Scientist: The target is a DUF3052 domain-containing protein from Rhodococcus: MTDRQRPAPATGNRLGVHSDMLIAEFGYREDVDHELRGDIRELGGTTVTGDDLDGLADAALLWWRQPDGDLTDELLDAQTLLGPDGYVWLLTPKTGHDGFVDPSVIAEAAETAGMTLTATLDRPDWLGVRLSPPRHRA

The starting nanobody, numbered sequentially along its chain, is: QVQLVESGGGLVQAGGSLRLSCAASGSISSILLMGWYRQAPGKQRDFLAVIYSSGGTDYADSVKGRFTISRDNAKNTAYLQMNSLKVEDTAVYYCAAIIAGPGFIFYWGQGTQVTVSS

Predicted starting complex, target first:
Amino acid sequence: MTDRQRPAPATGNRLGVHSDMLIAEFGYREDVDHELRGDIRELGGTTVTGDDLDGLADAALLWWRQPDGDLTDELLDAQTLLGPDGYVWLLTPKTGHDGFVDPSVIAEAAETAGMTLTATLDRPDWLGVRLSPPRHRA
Amino acid sequence: QVQLVESGGGLVQAGGSLRLSCAASGSISSILLMGWYRQAPGKQRDFLAVIYSSGGTDYADSVKGRFTISRDNAKNTAYLQMNSLKVEDTAVYYCAAIIAGPGFIFYWGQGTQVTVSS
Repeated sequence: MTDRQRPAPATGNRLGVHSDMLIAEFGYREDVDHELRGDIRELGGTTVTGDDLDGLADAALLWWRQPDGDLTDELLDAQTLLGPDGYVWLLTPKTGHDGFVDPSVIAEAAETAGMTLTATLDRPDWLGVRLSPPRHRA
Repeated sequence: QVQLVESGGGLVQAGGSLRLSCAASGSISSILLMGWYRQAPGKQRDFLAVIYSSGGTDYADSVKGRFTISRDNAKNTAYLQMNSLKVEDTAVYYCAAIIAGPGFIFYWGQGTQVTVSS
């Protein structure tokens, strides 16, 4: 294991973050994964509160907990802010934390919203799933 | 096409143990997670346990400490070890998986019956 350069943060690379990437963030609270948010910043990504976004984002980061309302609606809302080829990273708490979300709830909401699950990210306290919008919808 | 096939169900006395298996077959690129659920007659399907590709696990409170999920990545198989079984554990047990690639986001197995007698 030889490291001749400081590598980019591994977690941020799995999110697909690149320099100057604009990320709409929803559901931020003090319980989020702050290391992940730091990795995004180190890779040159910028998070903007979704309500403050002017224009479209390259991706959305959605922190969602079981009592936060309707996940399908949140996914649909996040989709409206995405530019071309944009995607959503949905972050949900694991067991042992308030707001745990059953993976079948995630899959059902994604299917209803017309999104495809394309990747997962396993964090100590959070499960991340990457959801891609449909190519074309009527 | 991906299929999930559960096995290992059956009749067991209260206090006993069973081990369920779930094998995934077909066109599998990677299994992002595997999980176990159950449905008793007239009730909704309940989450029991999940194992992530990292090896991390999560459990419903109702089975924590009694049930253990594990996986064998070489066989694309998940297991549910069920100890200290109670009559209220009687249900059809379903395997589930999220598998990366074209097609469905979430796959369900056909289910296997577990009956716990007093």

All structures and binding outcomes here are computed rather than measured.

In the binder's CDR2, S54 hydrogen-bonds to target D122. How does S54Q rate as a modification?

Colleague: Neutral, most likely, so the starting design remains the running best. Glutamine only grazes target R14 and D122, suggesting that the hydrogen bond is dispensable.

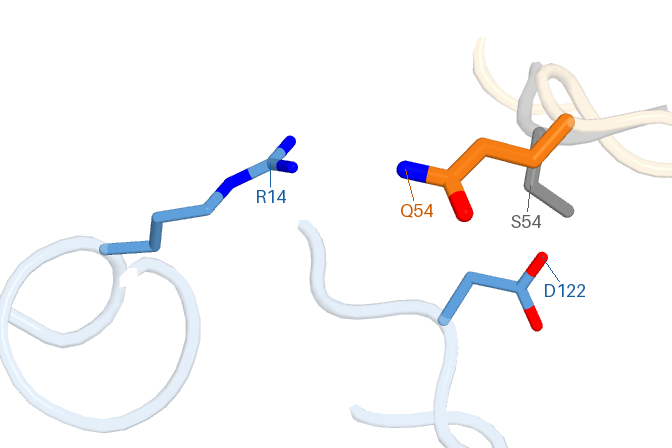
S54Q beside target R14 and D122, with the old side chain gray, the new one orange and target residues blue. These views use one predicted model apiece and draw its polar contacts as dashes; the description keeps to bonds found in a majority of the models.

Scientist: Would S54N, replacing that same partner of target D122, improve our hit?

Colleague: No, a predicted setback. Asparagine also loses the bond and only brushes D122. The contacts don't explain why it fares worse than glutamine.

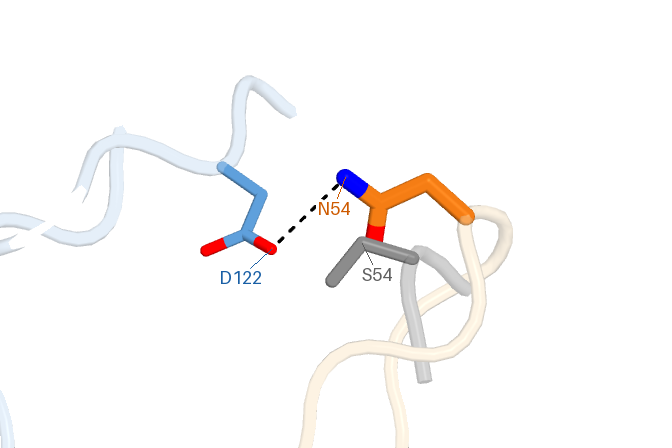
S54N beside target D122.

Scientist: CDR2's Y52 rests against target K94, D122 and L127. Does the Y52K variant bind less or more avidly?

Colleague: Far less avidly, by prediction, and no reliable pose emerges. Lysine may sacrifice hydrophobic packing while bringing a like charge near target K94.

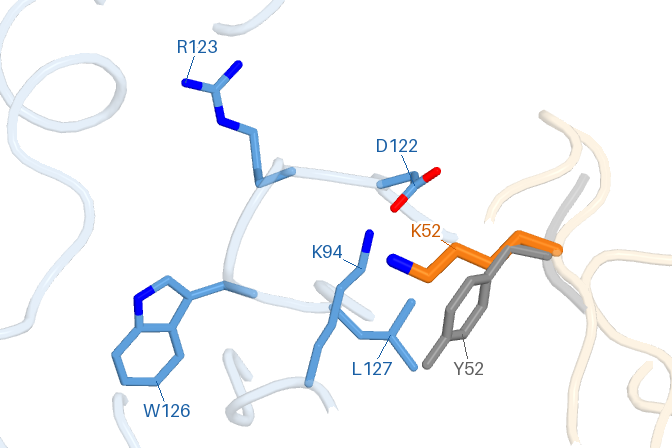
Y52K laid onto the earlier pose, with target K94, D122 and L127.

Scientist: CDR1's L33 grazes target P103, while CDR2's D58 contacts target K94 and hydrogen-bonds to T95's backbone and side chain. Does binding survive L33Q with D58S intact?

Colleague: No, it is predicted to weaken sharply, leaving no dependable pose. Serine may be too short for those bonds, but either mutation could be responsible.

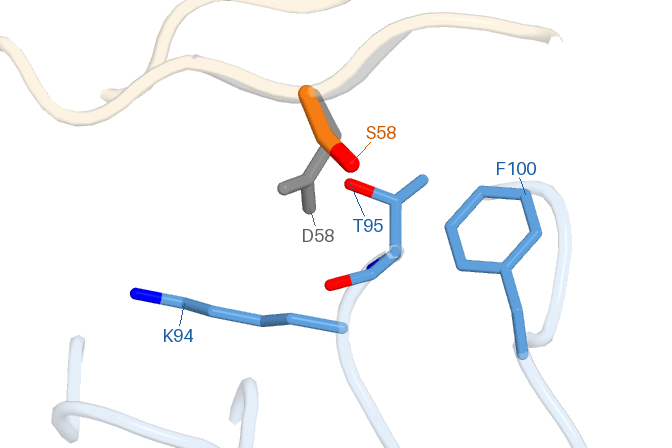
D58S laid onto the earlier pose, with target K94, T95 and F100.

Scientist: Back to the binder tyrosine against target K94, D122 and L127: how does Y52L rate?

Colleague: Beneficial, most likely, and it becomes the running best. Leucine keeps target D122 and L127 and trades K94 for T120, though binder W108 leaves target S104. A compact hydrophobic side chain may fit this patch better.

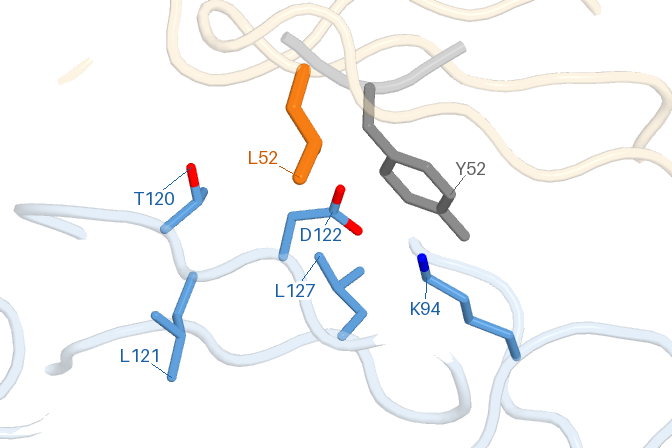
Y52L among target K94, T120, D122 and L127.

Scientist: Binder L33 grazes target P103; in CDR3, I98 leans on target L117 and F104 brushes target E111. Would L33F, I98V and F104L together improve our hit?

Colleague: No, a computed setback. F33 presses on target P103, V98 retains L117, and L104 still skims E111. These similar contacts identify no culprit.

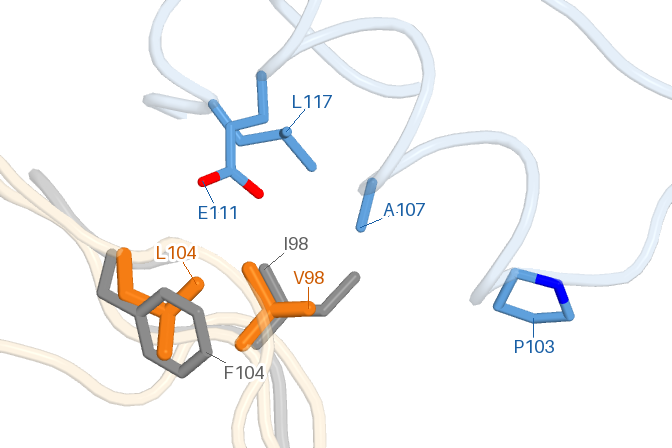
F104L and I98V with target P103, E111 and L117.

Scientist: Binder L52 contacts target T120, D122 and L127. CDR2's T57 grazes target K94, and CDR3's G101 grazes target T116 and L117. Does a design with L52F, T57H and G101Y bind less or more avidly?

Colleague: Far less avidly, the predictions say. F52 loses target T120, H57 skims K94 and D122, and Y101 finds no lasting partner. Binder L33 and F104 gain target T120 and T116, respectively, but three larger side chains may be hard to accommodate.

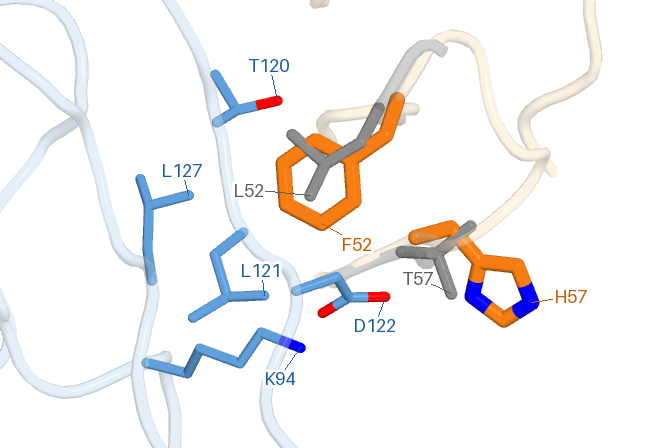
L52F and T57H with target K94, T120, D122 and L127.

Scientist: Does binding survive L52F alone, replacing the leucine against target T120, D122 and L127?

Colleague: No, predicted binding weakens, though less than with all three mutations. Like tyrosine, phenylalanine touches target K94 instead of T120. A large ring seems to fit poorly, even though binder L32 and L33 pick up T120.

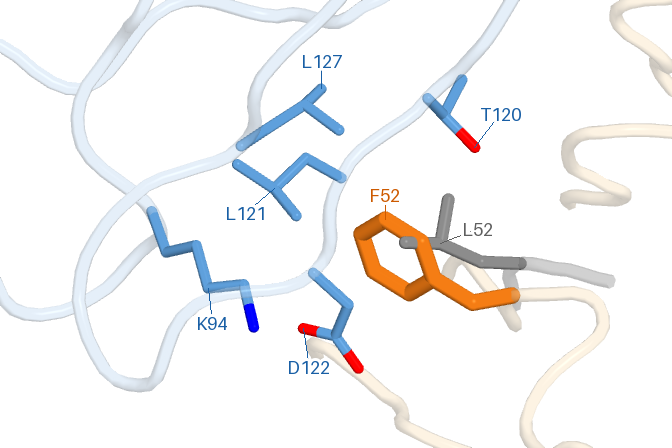
L52F among target K94, T120, D122 and L127.

Scientist: In CDR3, I98 and I105 both lie against target L117, and I105 also meets target E111. How do I98M and I105S rate together?

Colleague: Most likely beneficial, and both join Y52L in the running best. Each keeps target L117; M98 adds P103, and S105 leaves E111. Binder L33 also settles on P103, and binder G101 forms a backbone-to-backbone hydrogen bond with L117. Flexible methionine and small serine may together let the loop sit closer.

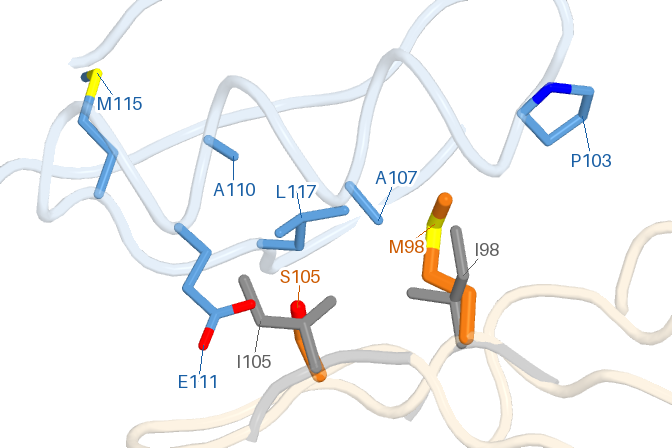
I105S and I98M with target P103, E111 and L117.

Scientist: Binder D58 contacts target K94 and hydrogen-bonds twice to T95. Would swapping the running best for the D58E variant be an improvement?

Colleague: No, a modelled setback. Glutamate retains the packing and the bond to target T95's backbone but loses the one to its side chain. The extra carbon probably misplaces the carboxylate.

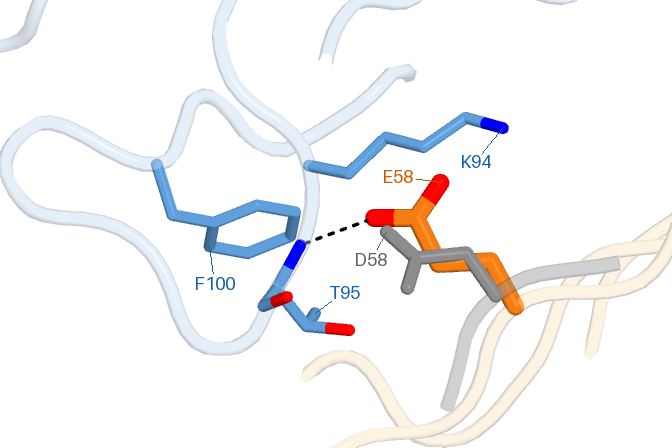
D58E beside target K94, T95 and F100.

Scientist: Binder M98 spans target P103 and L117. Does M98V bind less or more avidly?

Colleague: Less avidly, as modelled. Valine reaches only L117, and the binder also loses L33's packing against target P103 and G101's backbone bond. Methionine's reach seems to support the surrounding contacts.

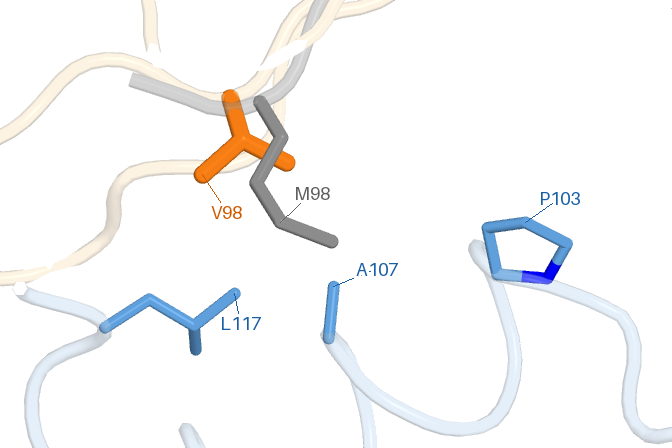
M98V beside target P103, A107 and L117.

Scientist: Binder L52 now contacts target D122 and L127, CDR2's G56 grazes D122, and binder M98 bridges target P103 and L117. Does binding survive L52Y, G56S and M98L intact?

Colleague: No, it is expected to weaken greatly. Y52 regains target K94, and binder S56 and S54 hydrogen-bond to D122. However, L98 misses target P103, and binder D58 loses both bonds to T95. The new bonds apparently cannot compensate.

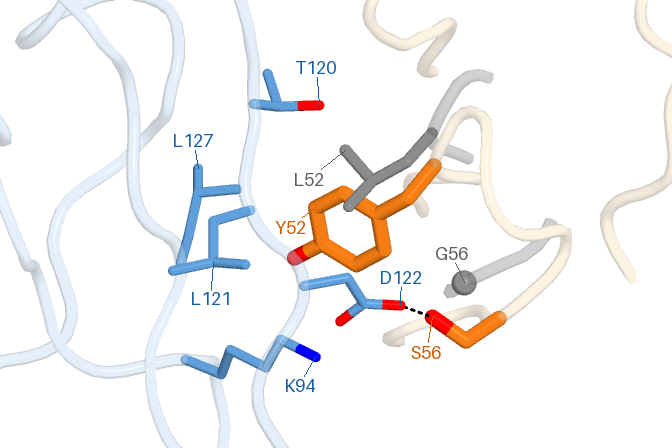
L52Y and G56S with target K94, D122 and L127.

Scientist: Binder T57 brushes target K94, while its neighbour D58 holds K94 and T95. How does T57E with D58H rate?

Colleague: Harmful, most likely. E57 makes no stable contact, and H58 hydrogen-bonds to target K94 but abandons T95. That loss may matter, although binder L33 also slips off target P103.

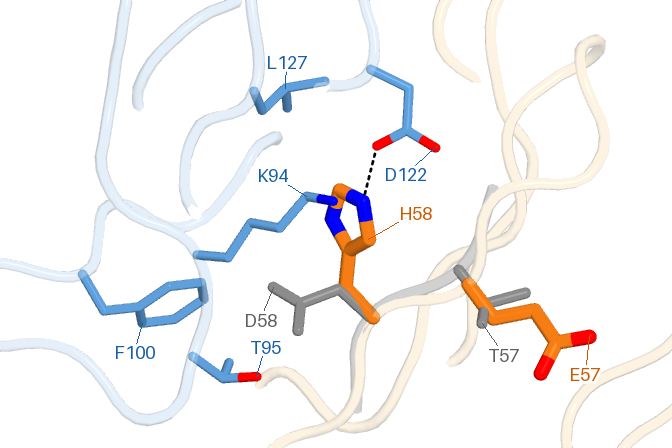
D58H and T57E with target K94, T95 and D122.

Scientist: CDR2's S53 grazes target T120. In CDR3, F104 now rests on target E111, and F106 on target S104 and A107. Would S53D, F104K and F106Y improve our hit?

Colleague: Yes, a predicted improvement, and all three enter the running best. D53 hydrogen-bonds to target T120, which binder L52 regains, and Y106 adds target P103. K104 only skims target E111, so a salt bridge cannot be assumed. The added contacts plausibly help, but no single mutation can take the credit.

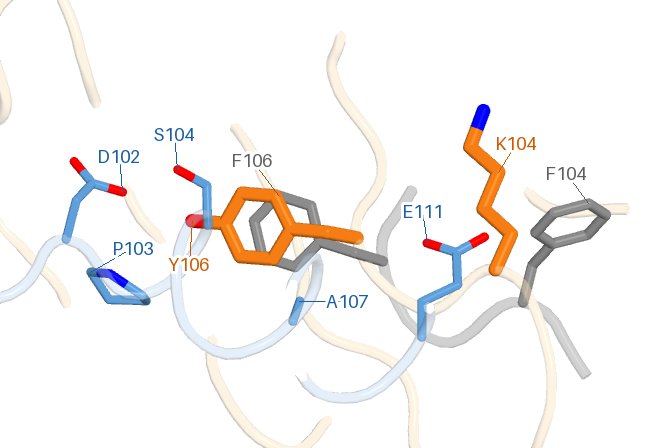
F106Y and F104K with target P103, S104, A107 and E111.

Scientist: In CDR2, T57 brushes target K94 and D122, D58 contacts target K94 and T95, and Y59 makes a backbone hydrogen bond to T95. Does a design with T57W, D58E and Y59H bind less or more avidly?

Colleague: About equally avidly, by prediction, so the running best stands. W57 has no consistent partner, H59 grazes target T95, and E58 keeps aspartate's contacts. D58 already lacks its bond to T95's side chain here, perhaps leaving glutamate less to lose.

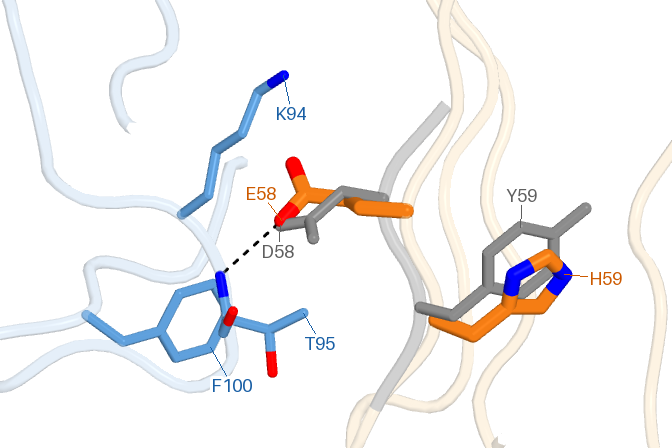
D58E and Y59H beside target K94, T95 and F100.

Scientist: CDR1's L32 lies along target L117, T118 and A119. Binder G56 grazes target D122, and CDR3's G103 grazes target E111. Does binding survive L32Y, G56K and G103L intact?

Colleague: No, computed binding weakens severely. Y32 adds target T120 and a bond to T118's backbone, K56 meets D122, and L103 has no steady contact. Despite other gains, the binder loses G101's backbone bond and the packing of L33 and Y106 against target P103. Added bulk or lost glycine flexibility may shift the loops.

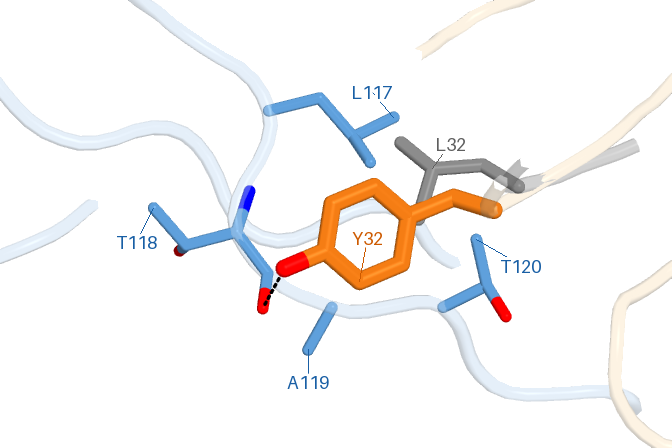
L32Y along target L117, T118, A119 and T120.

Scientist: Binder L52 sits against target T120, D122 and L127. Would L52H improve our hit?

Colleague: No, it's predicted to be a lateral change, so leucine stays. Histidine hydrogen-bonds to target T120 and keeps D122, while binder L33 takes over L127. Binder D53 and Y59 lose their hydrogen bonds, so gains and losses may cancel.

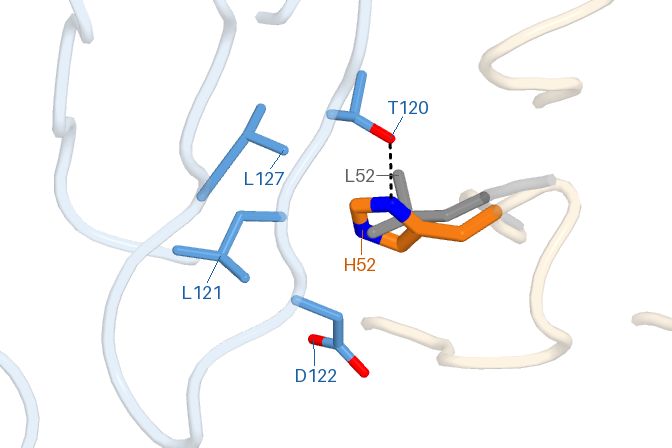
L52H among target T120, D122 and L127.

Scientist: Which design is best overall?

Colleague: The one carrying Y52L, S53D, I98M, F104K, I105S and F106Y. It is predicted to bind far better than the start, with a confidently modelled interface: QVQLVESGGGLVQAGGSLRLSCAASGSISSILLMGWYRQAPGKQRDFLAVILDSGGTDYADSVKGRFTISRDNAKNTAYLQMNSLKVEDTAVYYCAAMIAGPGKSYYWGQGTQVTVSS

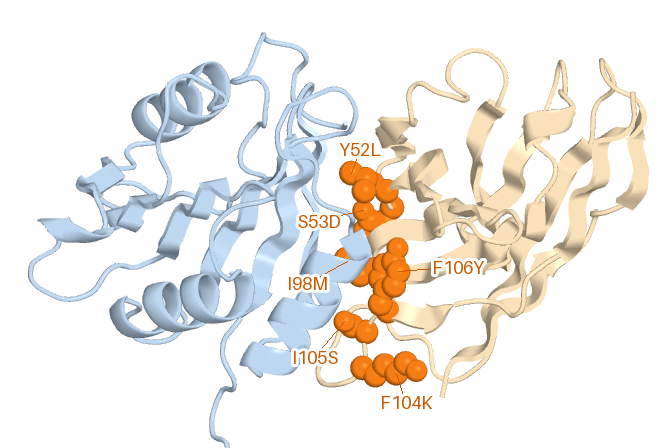
The final complex, with the target pale blue, the binder pale orange and the mutated side chains as orange spheres.

Scientist: What does this target want from a binder?

Colleague: The predictions favor a compact side chain at binder position 52 that reaches target T120, either leucine or histidine, and a long, flexible methionine at 98 spanning target P103 and L117. They also favor hydrogen bonding to target T95, with aspartate at 58 the safest choice. Hydrogen-bonding D53, lysine at 104, small S105 and aromatic Y106 are supported only in combinations.

Around these, the binder's hydrophobic L32 covers target L117 to A119, L33 meets P103, and G101 bonds to L117's backbone. In the framework, Y37 hydrogen-bonds to target D102, and F47 lies against target T95, F100 and P103, though neither is varied here.

The predictions disfavor lysine or large rings at binder position 52, asparagine at 54 and valine at 98. Every design replacing a loop glycine also fares much worse, always alongside other mutations. Above all, they discourage gaining a new contact at the expense of the hold on target T95, P103 or L117.